# Editing a helical minibinder against an Actinomycetota transcriptional repressor

The target was a transcriptional repressor from Actinomycetota, possibly a single domain of it: MRPEGSLLGQAGLRSTPQRLAIIRAVAAQPRPVTAQELYARLRGKRGSPGLATVYRTLNSLSEAGVLRTFAAGEGELAYRLCEPGHHHHLICESCGKVVEIPSCEVEEWADGVASRRGFVAIRHQADIFGLCASCRPEATGPTRHRPAGPARRAGTKRGAVRLTS

The starting binder had 89 residues: NPEADRHQRFLDRHMAIGKTLLREVRDPETRRAIRKYLRGLDLFEIFLRDYRELVRTGEDPEYARELMEDLRNMRREIIRQHREILRML

The two are predicted to dock like this:
Amino acid sequence: MRPEGSLLGQAGLRSTPQRLAIIRAVAAQPRPVTAQELYARLRGKRGSPGLATVYRTLNSLSEAGVLRTFAAGEGELAYRLCEPGHHHHLICESCGKVVEIPSCEVEEWADGVASRRGFVAIRHQADIFGLCASCRPEATGPTRHRPAGPARRAGTKRGAVRLTS
Amino acid sequence: NPEADRHQRFLDRHMAIGKTLLREVRDPETRRAIRKYLRGLDLFEIFLRDYRELVRTGEDPEYARELMEDLRNMRREIIRQHREILRML
């Protein structure tokens, strides 16, 4: 883990106690966190940052690639510290669970695509959004009669996108 | 009513954000945007209260559905205003 002052420097920010408190609070969270959640956690200490300072700091860190942003519930943005190296995540849209994806599979595919087109892959960024095991609906099979015959298309990428059950 | 509870959480969070930012922000243009956002939330609160009353009494279920659709549309506009305010900070 890189020191928090170095991460602020990467974003062009001087280290201040408020900014250090913000990035430390983000780094301590196991899942993406909203600006308001951070603000609430930091309240109660002398010199705690105002909400506008929290937003400005998070924006600067995100623009510098130190944080990634995610859509959170209630129309908010949530933030998470990027790990050094490959940044591929499987993200649950319901509860916000983040799972790191082994990089070798994605890199092989990306390198293959690039080289077929005469490119050298320098870097890439890929996240996959879906529902985790706890949030996905139970798989019930096709209980409704369908007009299609028994020969199903083997469209085997992801299954049904969002089930209504 | 889970959807009404979800809208209540939305209202509470955004109202708190807007009021806090209005105390902190000095830029007049940004303050104007925050006030517009808070007025939208005040209206959202009125619609949500009316919706809950209709659900509680069981009166006029068609109008209750119309109010819920209005709440969804107002939610989208409030989110747009929130993002605009963040860009102005």

The site combined a largely helical patch of the target, around Tyr39, Leu51, Ala52 and Tyr55, with a strand-and-loop segment from Ala72 to Leu77. The binder met it with helices 1 and 3. All structures and outcomes here were computed, not measured, with each effect judged by comparing predicted interfaces.

## Ile17Arg, Glu24Met, His82Leu, Leu89Ala

The first variant put arginine in place of Ile17, methionine in place of Glu24, leucine in place of His82 and alanine in place of Leu89. Ile17 and Leu89 had rested on target Tyr55, which His82 grazed, and Glu24 had hydrogen-bonded to the target backbone at Leu51 and Ala52. The calculation strongly disfavored the set. No reliable pose emerged, plausibly because hydrogen bonds and nonpolar packing were removed together.

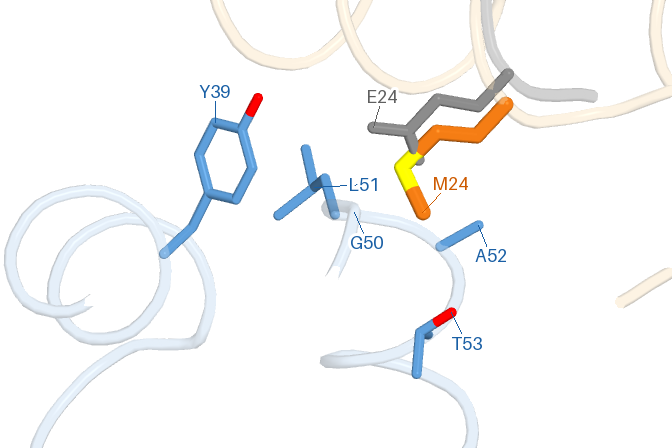
Methionine (orange) in place of Glu24 (gray), overlaid on the earlier pose, with target residues including Leu51 and Ala52 in blue. Here and below, any dashes link polar atoms that lie close in one sampled model; the discussion ignores those that don't recur across predictions.

## Arg9Asn, Glu24Tyr, Arg83Val

Next came asparagine in place of Arg9, tyrosine in place of Glu24 and valine in place of Arg83. Arg9 had formed a salt bridge with target Glu74, while Glu24 and Arg83 bonded to target backbone. This variant was heavily disfavored. The binder could not be placed confidently, perhaps for want of those polar links.

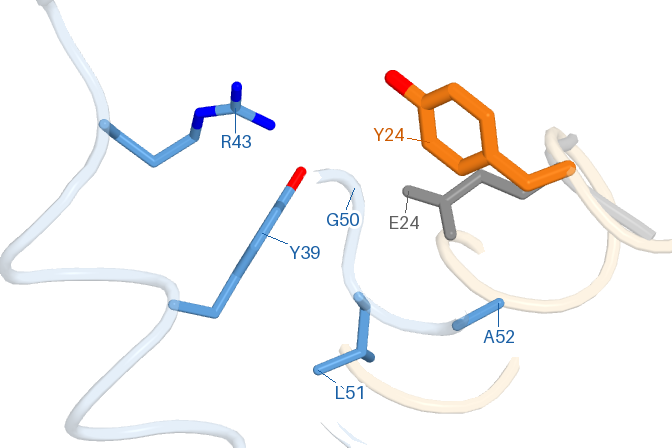
Tyrosine in place of Glu24, overlaid on the earlier pose near target Tyr39 and Leu51.

## Glu24Asp

Aspartate in place of Glu24 shortened the side chain that reached the backbone of target Leu51 and Ala52. The calculation disfavored it, and the pose became uncertain. Since the charge was unchanged, the likely problem was reach: hydrogen bonds to backbone leave little slack.

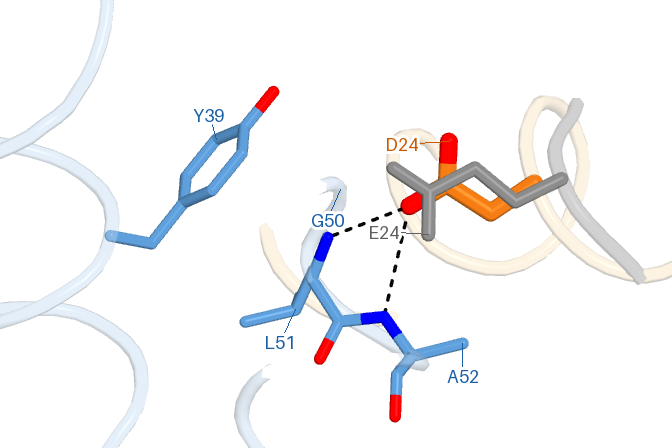
Aspartate in place of Glu24, beside target Gly50, Leu51 and Ala52.

## Phe10Asn, Leu21Thr, Glu24His, Leu89Ile

This variant had asparagine in place of Phe10, threonine in place of Leu21, histidine in place of Glu24 and isoleucine in place of Leu89. Phe10 had touched target Glu74, and the others the helical patch. It was strongly disfavored and gave no dependable pose. Reduced nonpolar surface and the missing carboxylate could both have contributed.

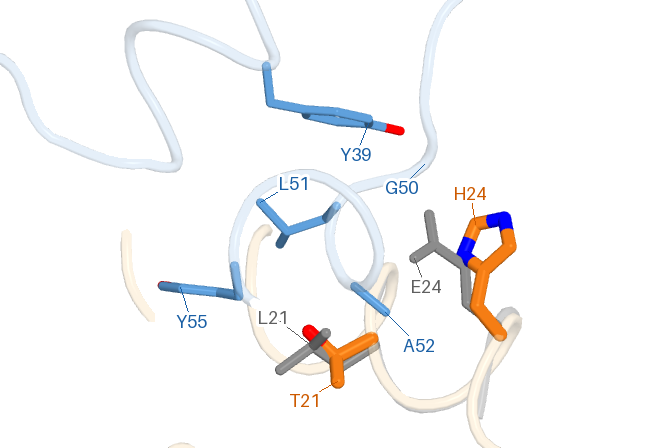
Histidine in place of Glu24 and threonine in place of Leu21, overlaid on the earlier pose near target Leu51 and Tyr55.

## Ile78Leu

Leucine in place of Ile78 altered a helix 3 position with no lasting target contact. The calculation favored it, making this the best design so far. Leucine made no steady contact either, so the interface did not explain the gain.

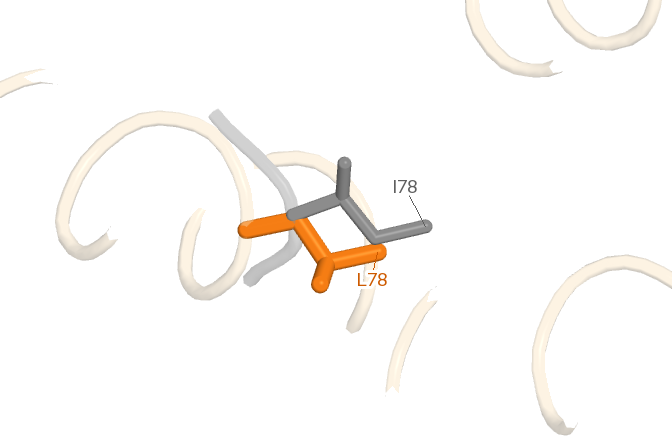
Leucine in place of Ile78, with no target residue close enough to draw.

## Ile17Leu, Thr20Tyr, Glu24Trp, Arg83Ile

The Leu78 design then received leucine in place of Ile17, tyrosine in place of Thr20, tryptophan in place of Glu24 and isoleucine in place of Arg83. The first three had lined the target's helical patch, and Arg83 had met target Gly75 and Leu77. The combination was sharply disfavored. Its placement was unreliable, possibly because two aromatic rings crowded target Leu51 where the carboxylate had bonded.

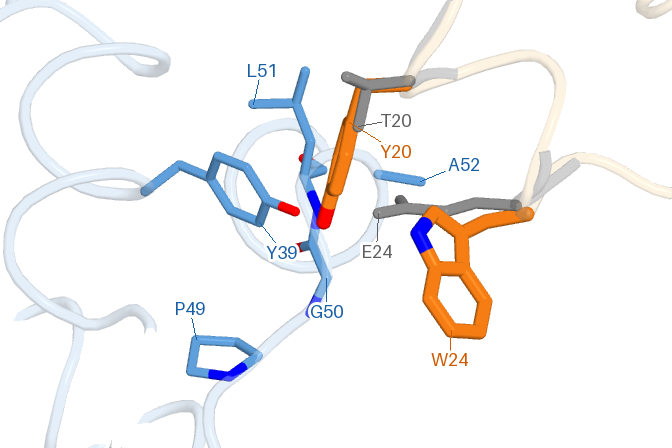
Tryptophan in place of Glu24 and tyrosine in place of Thr20, overlaid on the earlier pose near target Tyr39 and Leu51.

## Thr20Ile

Isoleucine in place of Thr20 removed a hydroxyl from a side chain lying against target Tyr39 and Leu51. The calculation was essentially indifferent, and the edit was not kept. Isoleucine touched the same pair, suggesting that either branched side chain served.

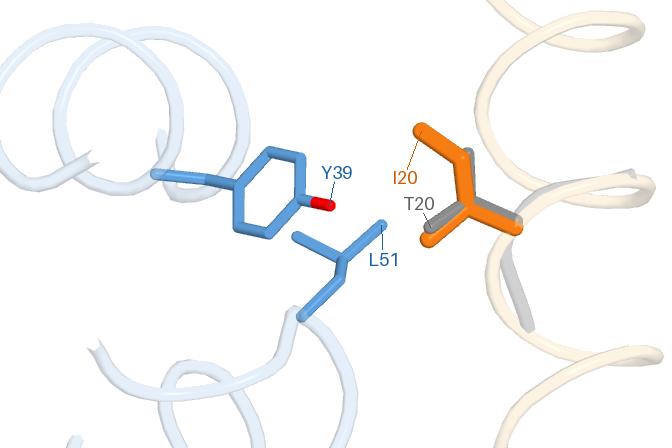
Isoleucine in place of Thr20, beside target Tyr39 and Leu51.

## Ala16Arg, Tyr63Glu

Arginine went in place of Ala16, which had brushed target Gln36, and glutamate in place of Tyr63, which had no steady target partner. The pair was strongly disfavored, leaving no trustworthy pose. The old contacts offered little explanation, though crowding or a disturbed binder fold was possible.

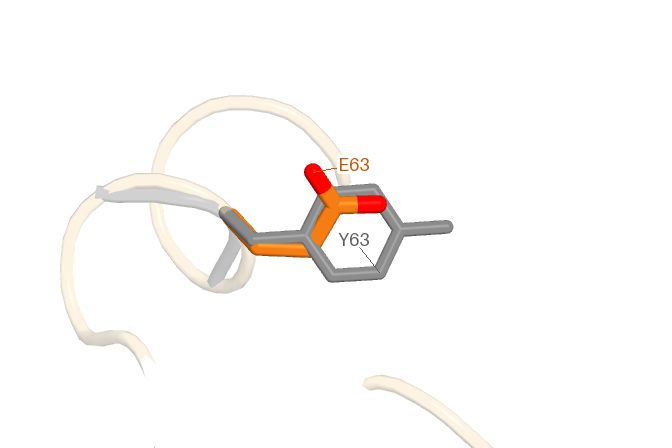
Glutamate in place of Tyr63, overlaid on the earlier pose with no target residue nearby.

## His14Asn, Arg83Val, Leu89Val

Here the edits were asparagine in place of His14 and valine in place of both Arg83 and Leu89. His14 and Arg83 had bonded to the backbone of target Glu74 and Gly75, respectively, and Leu89 had leaned on target Tyr55. The calculation heavily disfavored the variant. No convincing pose remained, perhaps because both halves of the site were disturbed.

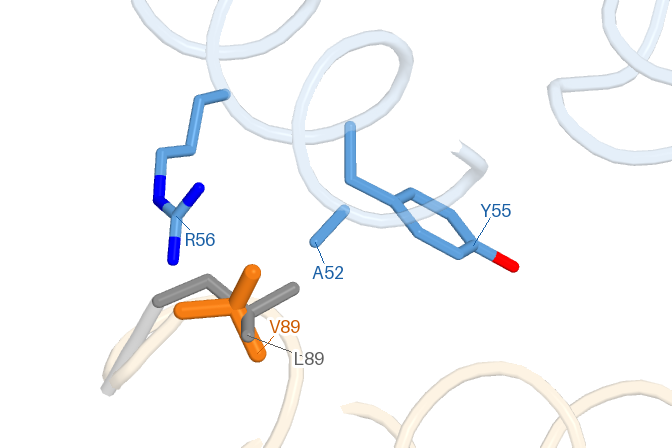
Valine in place of Leu89, overlaid on the earlier pose near target Tyr55 and Arg56.

## Glu24Leu, Arg75Met

Leucine in place of Glu24 came with methionine in place of Arg75. Glu24 had bonded to target backbone, and Arg75 had paired with target Glu74. The variant was strongly disfavored and could not be positioned reliably. Leucine's side chain cannot hydrogen-bond, a plausible cause that this pairing did not isolate.

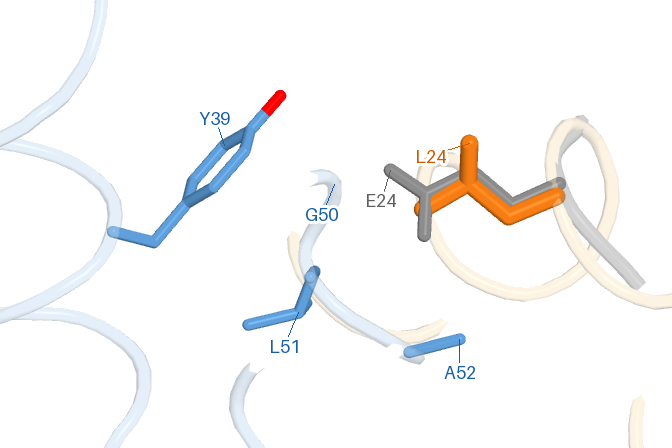
Leucine in place of Glu24, overlaid on the earlier pose near target Leu51 and Ala52.

## Thr20Ile, Leu43Glu, Ile46Gly, Arg75Met

This variant combined isoleucine in place of Thr20, glutamate in place of Leu43, glycine in place of Ile46 and methionine in place of Arg75. Thr20 had touched target Tyr39 and Leu51, and Arg75 target Glu74; the helix 2 pair lacked steady target contacts. Favored by the calculation, it became the best design so far.

Ile20 kept the packing, and Met75 gave up the salt bridge. Target Glu76 lost its salt bridge to binder Arg13 but gained a hydrogen bond from binder His82. That rearrangement may have helped, but no single edit could be credited.

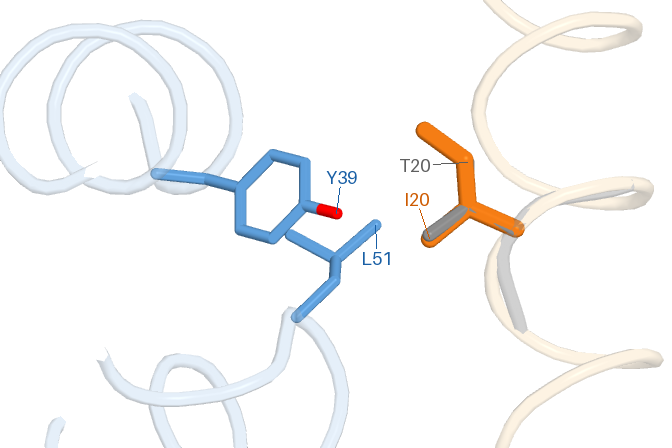
Isoleucine in place of Thr20, with target Tyr39 and Leu51.

## Thr30Val, Asp60Asn, Glu84Arg

Onto that design went valine in place of Thr30, asparagine in place of Asp60 and arginine in place of Glu84, all at positions without persistent target contact. The calculation favored the trio, which was carried forward. The new residues also lacked steady contacts, leaving the gain unexplained.

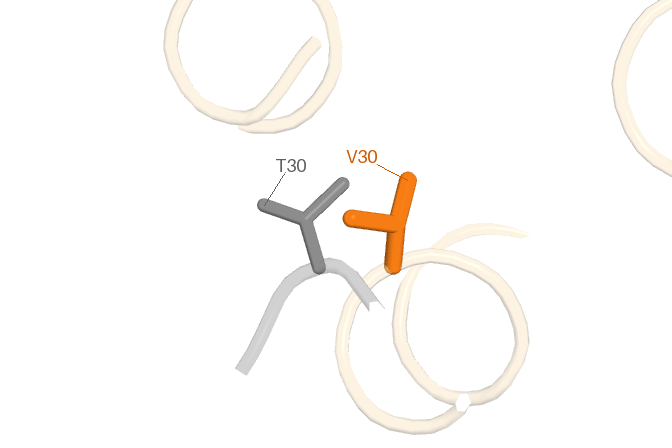
Valine in place of Thr30, with no target residue nearby.

## Glu53Arg, Arg83Met

Arginine in place of Glu53, off the interface in helix 2, accompanied methionine in place of Arg83, which had bonded to target Gly75 and lain against target Leu77. This variant was favored and became the best design so far. Met83 kept the packing without the hydrogen bond, while Arg53 found no steady target partner. Methionine's flexible, nonpolar chain may have suited the target leucine, although either edit could have been responsible.

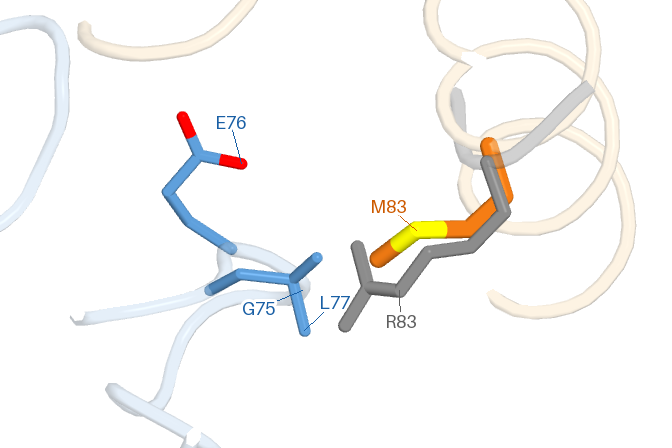
Methionine in place of Arg83, beside target Gly75, Glu76 and Leu77.

## Ile20Val, Ile79Lys, Leu89Ile

Next were valine in place of Ile20, lysine in place of Ile79 and isoleucine in place of Leu89. Ile20 had touched target Tyr39 and Leu51, and Ile79 target Gly75; Leu89 had rested on target Tyr55, its backbone bonding to target Arg56. The calculation strongly disfavored the set. Val20 and Lys79 kept their neighbors, but Ile89 only skimmed the target. A loosened terminus or the added charge might have accounted for the decline.

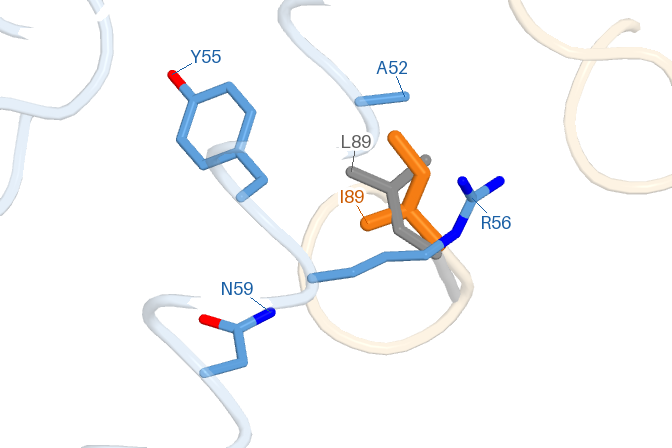
Isoleucine in place of Leu89, near target Ala52, Tyr55 and Arg56.

## Ile17Leu, Ile20Trp, Glu24Arg, Leu86Tyr

This variant carried leucine in place of Ile17, tryptophan in place of Ile20, arginine in place of Glu24 and tyrosine in place of Leu86. The first three had surrounded target Leu51, while Leu86 met target Tyr55 and Asn59. It was heavily disfavored, with no credible pose. Added bulk and charge reversal were both reasonable suspects.

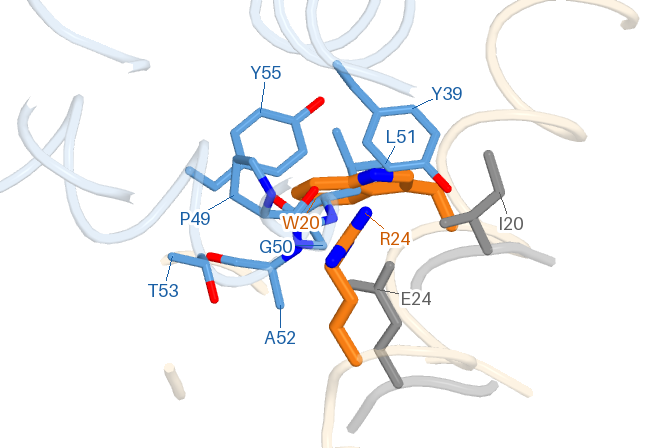
Arginine in place of Glu24 and tryptophan in place of Ile20, overlaid on the earlier pose near target Tyr39 and Leu51.

## Ile17Gln, Arg76Thr

Glutamine went in place of Ile17, which had contacted target Gln36 and Leu51, and threonine in place of Arg76, which had no regular target contact. The calculation disfavored the pair. Gln17 still touched target Gln36 and gained a hydrogen bond to target Tyr55, but lost target Leu51. The polar bond may have been a poor exchange for nonpolar packing.

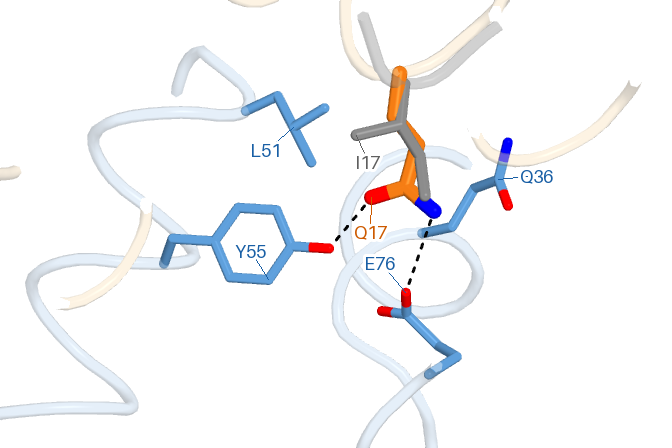
Glutamine in place of Ile17, among target Gln36, Leu51 and Tyr55.

## Leu21Lys

Lysine in place of Leu21 changed a residue nestled among target Leu51, Ala52 and Tyr55. This lone edit was strongly disfavored by the calculation. The pose became unreliable, probably because burying a charge in that nonpolar patch was costly.

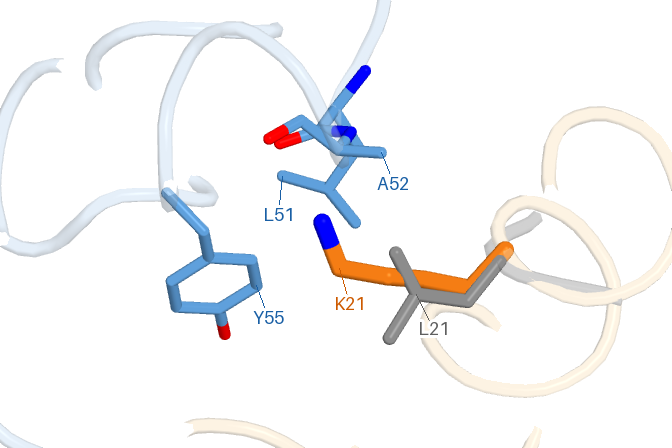
Lysine in place of Leu21, overlaid on the earlier pose near target Leu51, Ala52 and Tyr55.

## The final design and what the target wants

The best design overall, strongly favored over the start, was the variant that added Arg53 and Met83 to the retained Ile20, Val30, Glu43, Gly46, Asn60, Met75, Leu78 and Arg84: NPEADRHQRFLDRHMAIGKILLREVRDPEVRRAIRKYLRGLDEFEGFLRDYRRLVRTGENPEYARELMEDLRNMMRELIRQHMRILRML

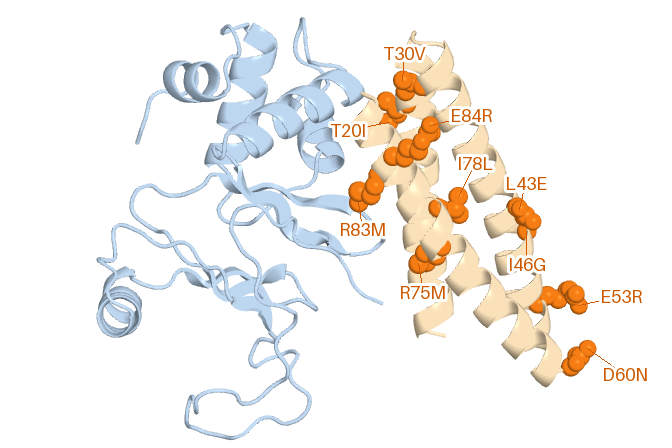
The final complex, with the target pale blue, the binder pale orange and side chains changed from the start as orange spheres.

The predictions favored a nonpolar binder face, made of Ile17, Ile20, Leu21, Leu86 and Leu89, over the target patch around Leu51 and Tyr55, with binder Glu24 reaching the adjoining backbone. Single edits supported leucine at 21 and glutamate at 24 most directly, while position 20 accepted threonine or isoleucine.

Along target Gly73 to Leu77, the favored binder offered polar contacts from Arg9, Arg13, His14 and His82, and packing from Phe10, Ile79 and Met83, though none was tested alone. It did not need arginine at 75 or 83. For predicted binding, the edits to avoid were shortening or replacing Glu24 and putting lysine at 21. Combined edits argued, less directly, against aromatic bulk at 20, polar residues at 17 and smaller or beta-branched residues at 89.